Substitutions in a minibinder against a nuclear transport factor 2 family protein

The target was a nuclear transport factor 2 family protein from Actinomycetes, possibly a single domain of it. Its binding site combined a polar stretch of helix, a glycine-rich loop, and neighboring strands and loops bearing both hydrophobic and polar side chains.

Target sequence: MPAHGGFAPAPEDVEEVLAWFARYDALAVARDIEAMADQAMFPVNEVTDGQAETCDRERFVAQMTQELGGAGDIAMESARTPHFINENLVFVVTDATITAAGHSQQVRYGDLLVRCGGEWKFQTMVQGGWGES

Starting minibinder, 94 residues: SESVERFRARMRRLVAELEALGSPATYFIIFALNHLIGRASAKSFRRRVFAGYKNFRKLYEDAKGDFSPADFRVLAKVRQAFEDQIRKLEEQAQ

Predicted complex (target, then binder):
Amino acid sequence: MPAHGGFAPAPEDVEEVLAWFARYDALAVARDIEAMADQAMFPVNEVTDGQAETCDRERFVAQMTQELGGAGDIAMESARTPHFINENLVFVVTDATITAAGHSQQVRYGDLLVRCGGEWKFQTMVQGGWGES
Amino acid sequence: SESVERFRARMRRLVAELEALGSPATYFIIFALNHLIGRASAKSFRRRVFAGYKNFRKLYEDAKGDFSPADFRVLAKVRQAFEDQIRKLEEQAQ
Repeated sequence: MPAHGGFAPAPEDVEEVLAWFARYDALAVARDIEAMADQAMFPVNEVTDGQAETCDRERFVAQMTQELGGAGDIAMESARTPHFINENLVFVVTDATITAAGHSQQVRYGDLLVRCGGEWKFQTMVQGGWGES
Repeated sequence: SESVERFRARMRRLVAELEALGSPATYFIIFALNHLIGRASAKSFRRRVFAGYKNFRKLYEDAKGDFSPADFRVLAKVRQAFEDQIRKLEEQAQ
């Protein structure tokens, strides 16, 4: 079977992934960094333009603490498109608009989720360009 | 490494200065600097500093019409921190 013709997700499979992200987003809004870290399978791969490295839990917590600790109001609206490889592996493309003080920027990033023990977990985070590394 | 931590500490202090000014015009720069500080590692440091400076310059140009004189003064320090670190990295490559 061609890769895109193997597993055909049902609407329920898509909804499950989107709901998982909605819960993750709520953790980020609450700045519950340890709970965010619980949603990852460590070590997490961090992939950017021309580079990849691993991230353990301690580094993830430090990174999220720094990134979410900004001053002032920043609004983020996200649209997510799941691309299932199979029932246990999904790559999710996020298109987001970040708005602050009348300025906006559009960003696009990706996440590989793996099903582990019946739960979705981050395994790879992909972000290029913005704040490029 | 000590170089990464020194740069991170310098930028964190400058972010705190920008936050204290409370100017919304600098919020994207603050966000970008926090991302750089959070993601930089010994392996990624050179690449992230160069890319972060490029991004800083873009964000600066996009928002500079809204900066106060105080904003300009702190942002000049941010530019200097990038330029100082880039010079060090270029010297190491020789």

All structures, and all judgments of stronger or weaker binding, were computed rather than measured. Each step altered the baseline, meaning the best design so far, and was compared with it. Substitutions always refer to the binder, whose second helix supplied most of the starting interface.

Step 1 tested F28Y/I37R in helix 2. F28 lay against target I98, A100, H103, S104 and Q105, and I37 against target Q66. The pair sharply lowered predicted affinity, and no reliable complex emerged. A hydroxyl or a charge may have been hard to accommodate where nonpolar side chains had packed, but the two effects could not be separated.

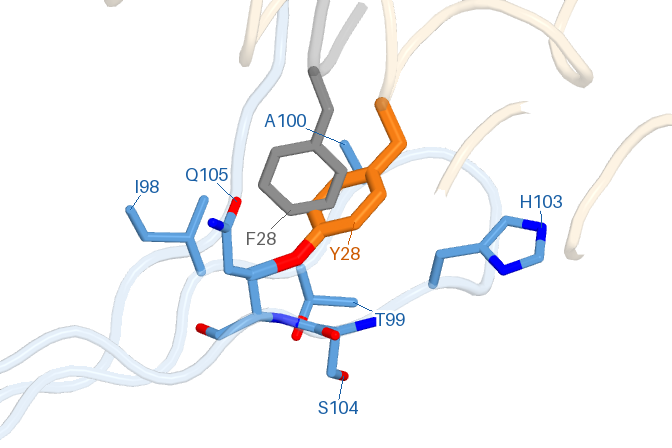
F28Y near target I98, A100, H103 and Q105, with the old side chain gray, the new one orange and target residues blue. The close-ups each come from a single predicted structure, whose polar contacts are dashed; the description keeps to bonds found in a majority of the models.

Step 2 introduced N34V/H35N midway along the same helix. N34 hydrogen-bonded to target Q66, and H35 rested on target W130. Computed binding went far down, leaving the binder's placement uncertain. Valine's side chain cannot hydrogen-bond and asparagine has no ring to set against tryptophan, so either loss could have mattered.

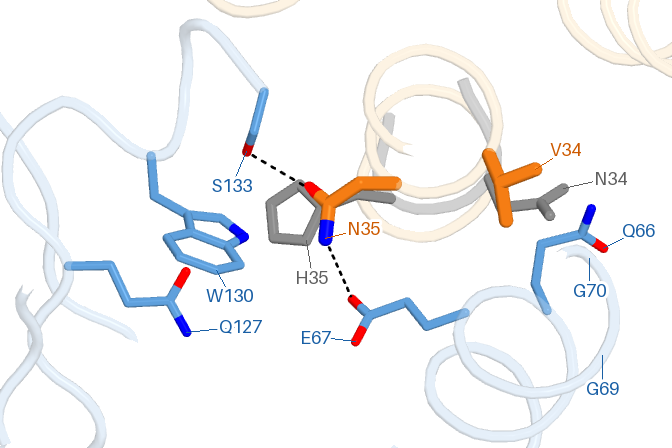
N34V/H35N near target Q66, E67, Q127 and W130.

Step 3 made R39A in helix 2, where the arginine formed salt bridges with target E46 and E67 and a backbone hydrogen bond with target R59. With alanine in place, modelled binding was much weaker than for the baseline. No dependable pose was found, which suggested that this acidic patch needed a long, positively charged partner.

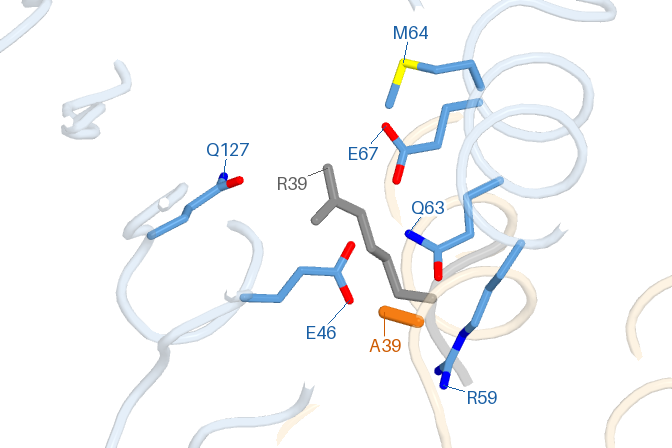
R39A near target E46, R59 and E67.

Step 4 combined Y27V/R39P, replacing that arginine and a helix 2 tyrosine that contacted target G72 and A100. Per the model, binding moved steeply downward, with no clear docking arrangement. The missing charge and proline's tendency to disrupt helices were plausible causes, although the share due to Y27V was unknown.

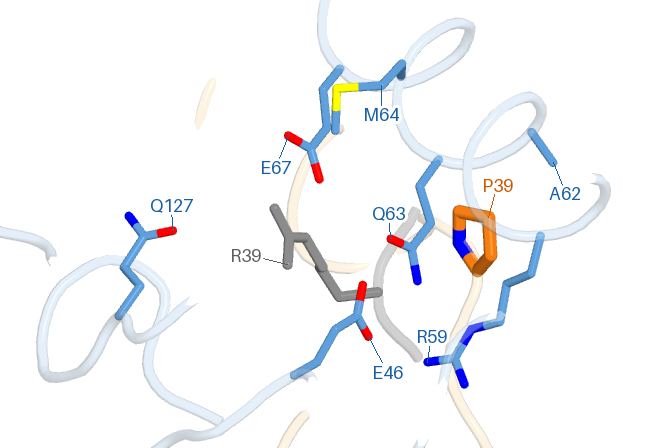
R39P laid onto the earlier design's pose, near target E46, R59 and E67.

Step 5 examined G38H, at a helix 2 glycine that grazed target Q63 and Q66. For this variant, predicted association was strongly disfavored relative to the baseline. The complex could not be modelled with confidence, probably because the target helix passed too close to leave room for a ring.

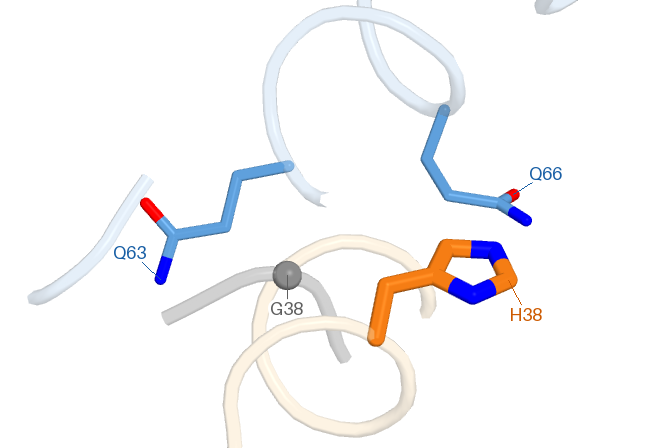
G38H beside target Q63 and Q66.

Step 6 placed R47V/D62A in helix 3. R47 lay against target D49 and hydrogen-bonded to its backbone, while D62 only brushed target H103. These substitutions greatly raised predicted affinity, and the variant became the baseline.

V47 still packed against target D49, A62 made a backbone hydrogen bond with target H103, and binder A51 exchanged target E132 for G129. Binder R39 and K43 lost their backbone hydrogen bonds to target R59 and Q51, respectively. The smaller side chains may have let helix 3 settle more comfortably, but neither was tested alone.

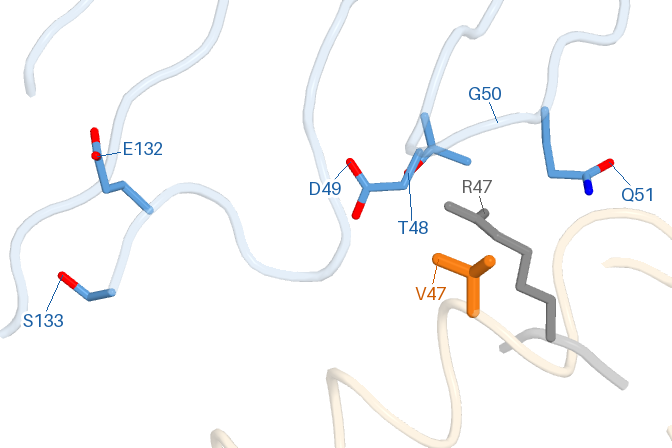
R47V near target T48, D49 and Q51.

Step 7 applied E19M/A62D. E19, in helix 1, skimmed the target loop from G69 to A71, and A62 held its new bond to target H103. Computed binding went up, and this design was carried forward. M19 packed against target G70 and A71, binder Y27 also reached A71, and the restored D62 again made only marginal contact. Methionine probably suited the small, uncharged loop residues better than glutamate, though the paired change left that unproven.

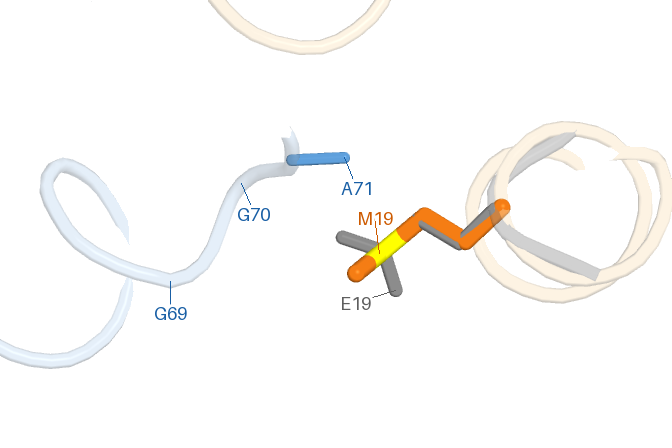
E19M beside target G69, G70 and A71.

Step 8 tested K43L in helix 3, where the lysine lightly touched target Q51, A52 and E53. With leucine there, binding was predicted to be weaker than for the baseline. L43 packed against target E53 and binder R39 gained a salt bridge to target E46, but binder M19 lost target G70. A positive charge near the glutamate may have been worth more than added packing.

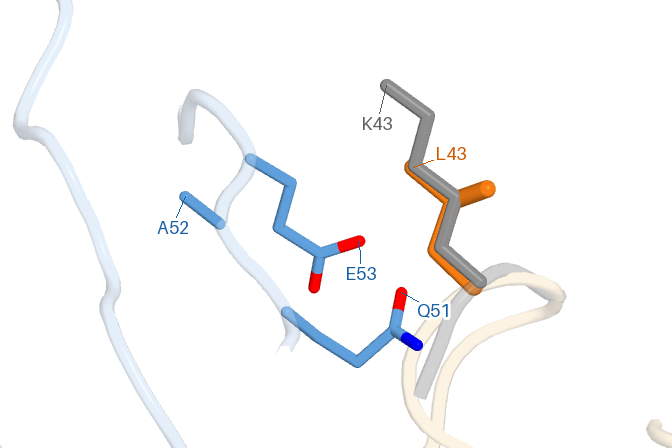
K43L beside target Q51, A52 and E53.

Step 9 introduced R12Q/F31R. R12 in helix 1 hydrogen-bonded to target Q66, and F31 in helix 2 sat among target I74, I98 and W130. In the model, binding moved downward. Q12 kept the hydrogen bond, whereas R31 scarcely reached the isoleucines and left the tryptophan. Among other shifts, binder H35 and R39 stopped packing against target E67. The likelier fault was a charge facing a hydrophobic patch.

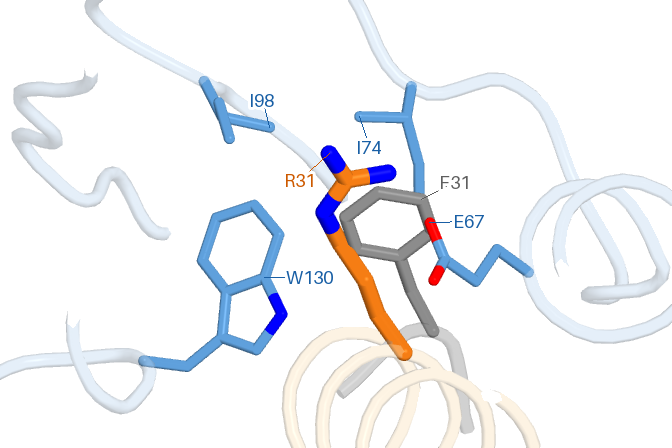
F31R near target I74, I98 and W130.

Step 10 made N34T/K58P. N34 hydrogen-bonded to target Q66 and packed against it and E67, while K58 in helix 3 had no consistent target partner. Modelled association was heavily disfavored, and no trustworthy pose resulted. Threonine may have missed the hydrogen bond, or proline may have distorted helix 3.

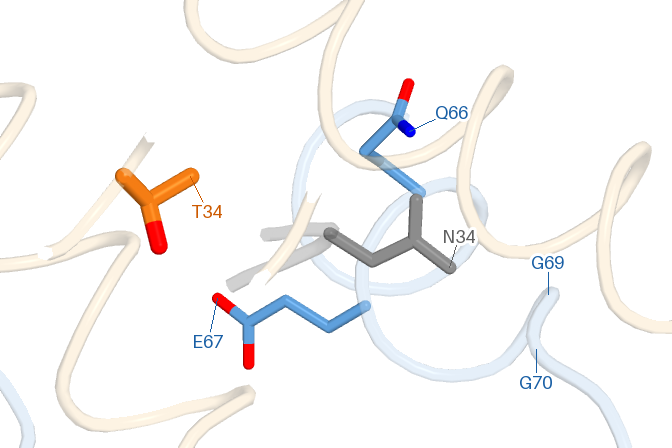
N34T laid onto the earlier design's pose, near target Q66 and E67.

Step 11 paired R39A/A51I. In this baseline, R39 formed a salt bridge with target E67, and A51 in helix 3 lay against target G129. The pair lowered expected affinity severely, leaving the binding mode unresolved. As in step 3, removing the arginine could have sufficed, so little could be inferred about isoleucine.

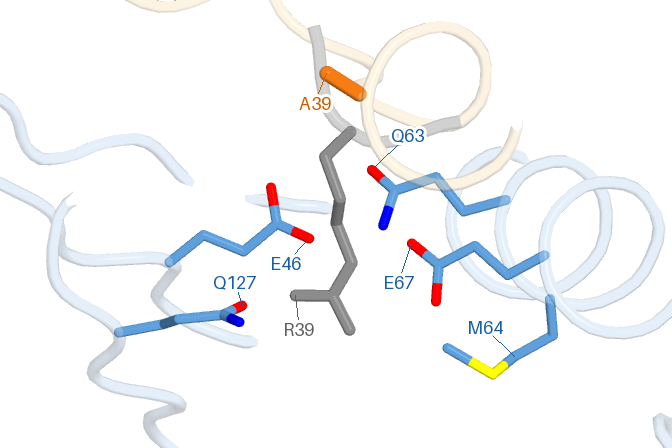
R39A near target E46, M64 and E67.

Step 12 examined I30A/S41N. I30 in helix 2 grazed target G70 and A71, and S41, in the following loop, hydrogen-bonded to target E53. Predicted binding went down markedly. A30 only brushed target A71, and N41 approached target E46, E53 and R59 without the hydrogen bond. Binder D66 gained a hydrogen bond to target H103, but binder N34 lost its packing on target E67. Serine's short hydroxyl may have fitted better than an amide, though trimming I30 could also have contributed.

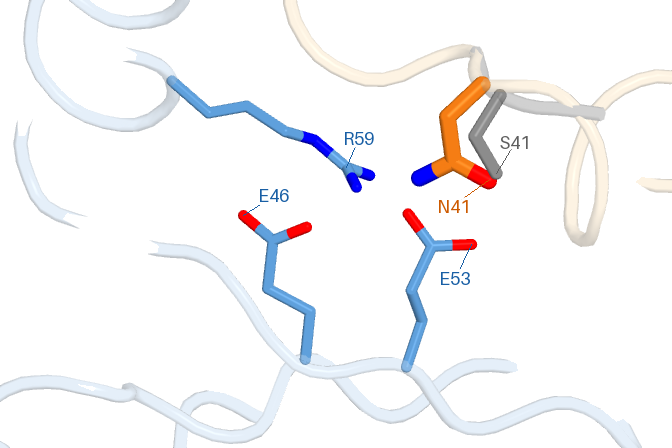
S41N near target E46, E53 and R59.

Step 13 put R48W/A51F into helix 3. R48 made glancing contact with target T48, Q127 and G128, and A51 rested on target G129. With both rings in place, computed binding was weaker than for the baseline. Yet W48 packed against target Q127, F51 retained target G129, and polar bonds appeared elsewhere. The contacts did not explain the decline.

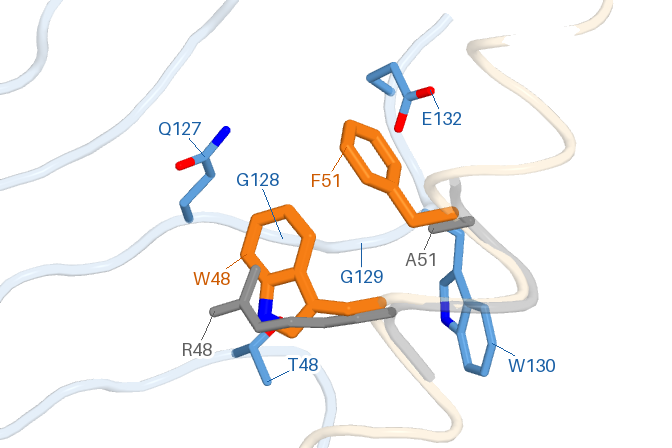
R48W/A51F near target T48, Q127, G128 and G129.

Step 14 tested A40Y, at a loop position with no persistent target contact. According to the model, binding moved downward. Tyrosine found no partner either, so any cost was presumably indirect, perhaps through the shape of the loop between binder R39 and S41.

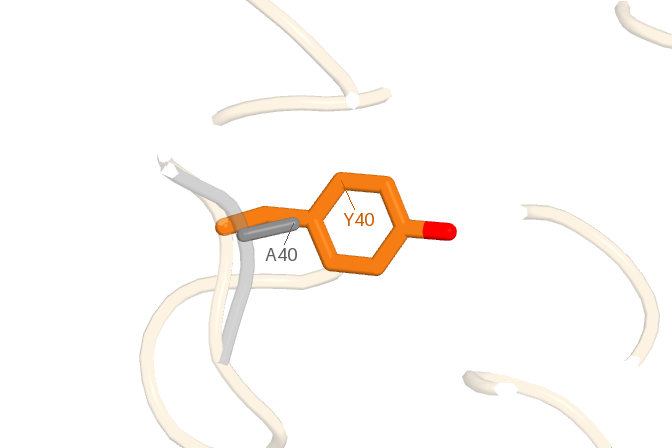
A40Y, with no target residue close enough to be drawn.

Step 15 introduced F28L, replacing the ring that lay against target I98, A100 and H103 through Q105. Predicted association was favored over the baseline, and the substitution was kept. L28 gained target T99 and gave up Q105, which binder L59 now contacted. Binder D66 hydrogen-bonded to target H103, while binder F31 lost target I74. A smaller hydrophobic side chain may have let helix 3 close in on this surface.

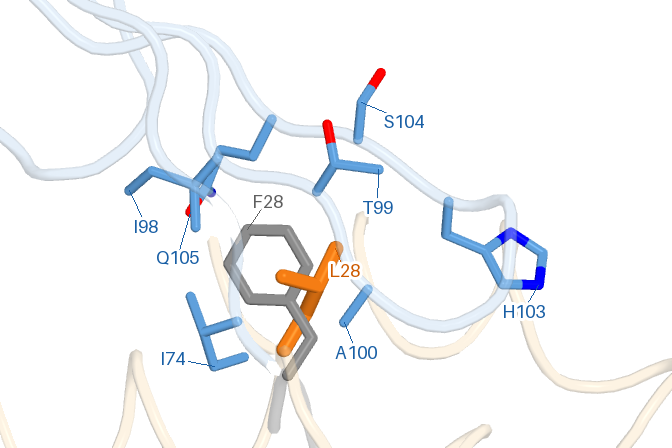
F28L near target I98, T99, A100, H103 and Q105.

Step 16 made R12P/N34S, replacing residues that each hydrogen-bonded to target Q66. Together they greatly lowered modelled affinity. The binder shifted position, and neither new residue held a lasting contact. Loss of the bonds to that glutamine was a likely cause, possibly compounded by proline in helix 1.

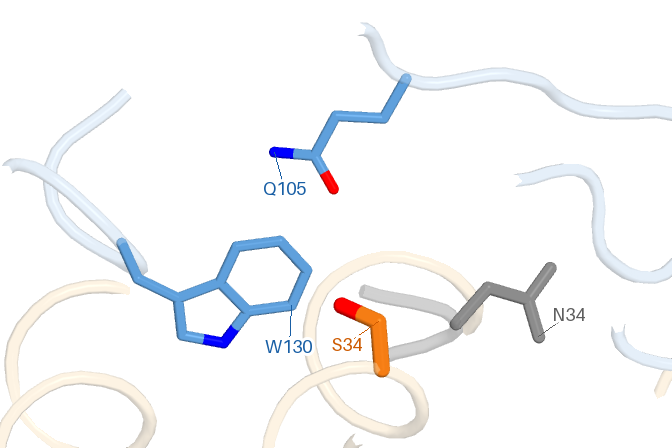
N34S with the old binder laid onto the new pose, showing target Q105 and W130.

Step 17 combined I30K/F31I. I30 skimmed target G70 and A71, and F31 packed against target I98 and W130. Expected binding went far down, and no credible complex was obtained. Isoleucine may have covered the hydrophobic patch less well than a ring, or lysine may have been poorly tolerated beside the target loop.

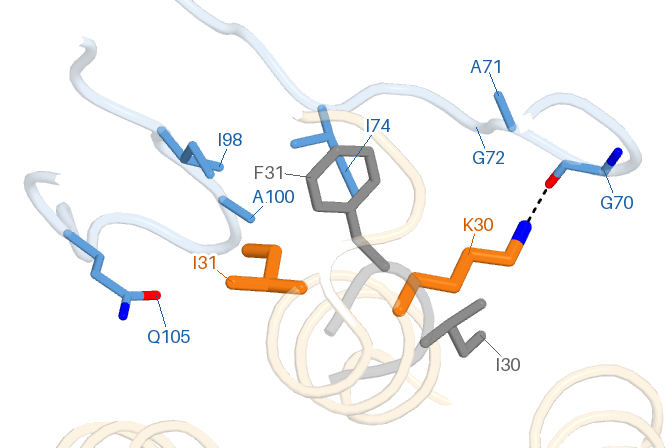
I30K/F31I near target G70, A71, I74 and I98.

Step 18 applied N34K/K43N. N34 engaged target Q66 and E67, while K43 lay loosely beside target Q51 through E53. With these substitutions, predicted binding was much weaker than for the baseline. K34 hydrogen-bonded instead to the backbone of target G69, and N43 packed against target E53. Binder F31 regained target I74, but binder R12 lost its bond to target Q66. The new contacts apparently could not make up for releasing that glutamine, for the charge lost at binder position 43, or for both.

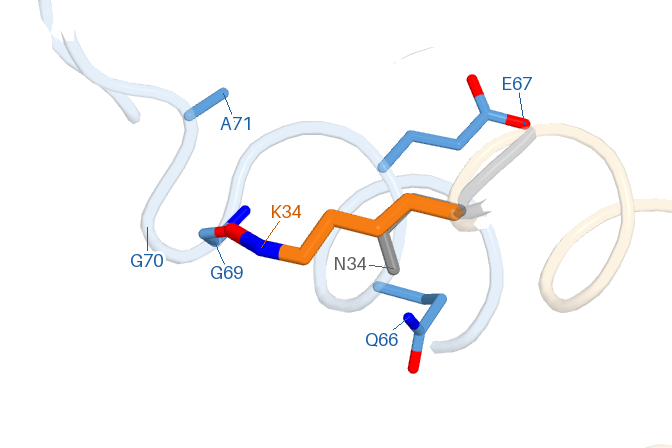
N34K near target Q66, E67 and G69.

Step 19 examined Y27F/L28Y. Y27 contacted target A71, G72 and A100, and L28 lay against target I98 through A100, H103 and S104. Per the model, binding moved sharply downward. F27 lost target A100, while Y28 hydrogen-bonded to target Q105 but lost T99, H103 and S104. As in step 1, tyrosine may have been too large or polar for position 28, although it was never tested alone.

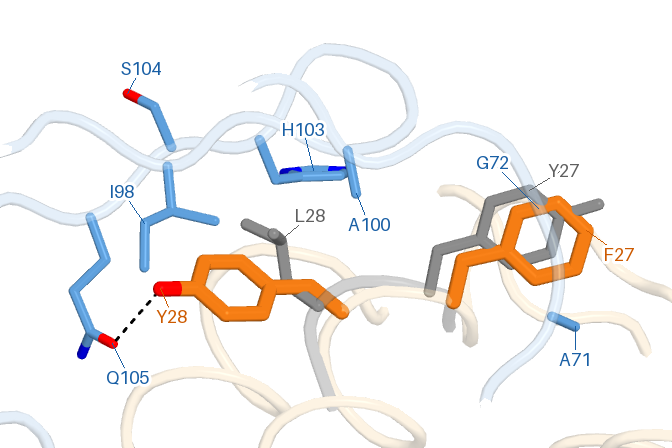
Y27F/L28Y near target A71, G72, I98, A100 and Q105.

The best design overall came from step 15. It carried E19M/F28L/R47V and was predicted to bind far better than the start.

Final sequence: SESVERFRARMRRLVAELMALGSPATYLIIFALNHLIGRASAKSFRVRVFAGYKNFRKLYEDAKGDFSPADFRVLAKVRQAFEDQIRKLEEQAQ

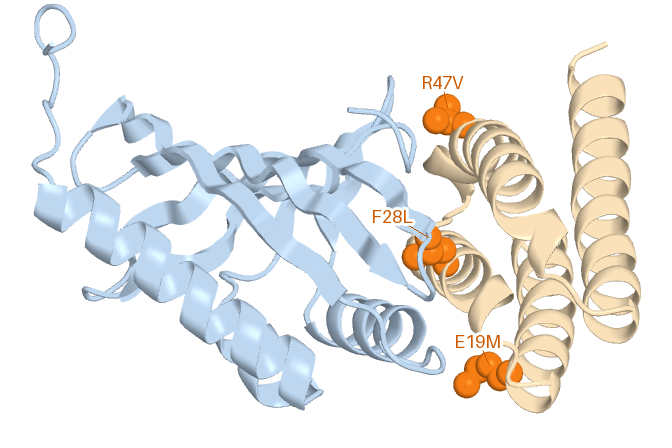
The whole final complex, with the target pale blue, the binder pale orange and side chains that differ from the start as orange spheres.

For this target, the predictions favored a binder whose second helix offered a hydrophobic stretch followed by a polar one. Binder Y27, L28 and F31 covered the surface around target A71, I98, A100 and W130, with leucine preferred to phenylalanine at 28. The amide of binder N34, joined by R12 and I37, engaged target Q66, and binder H35 met target Q127 and W130. Binder R39 supplied a positive charge for target E67, while the small hydroxyl of S41 and the lysine at 43 suited target E53. On the flanks, the best design had nonpolar M19 and compact V47, although each arrived with another substitution.

The predictions argued against removing the charge at binder position 39 or 43, or placing a ring at 38 or 40. Less directly, paired substitutions warned against replacing N34 or F31, using tyrosine at 28, enlarging 48 and 51 together, or putting proline in a helix. Added contacts alone did not ensure stronger predicted binding.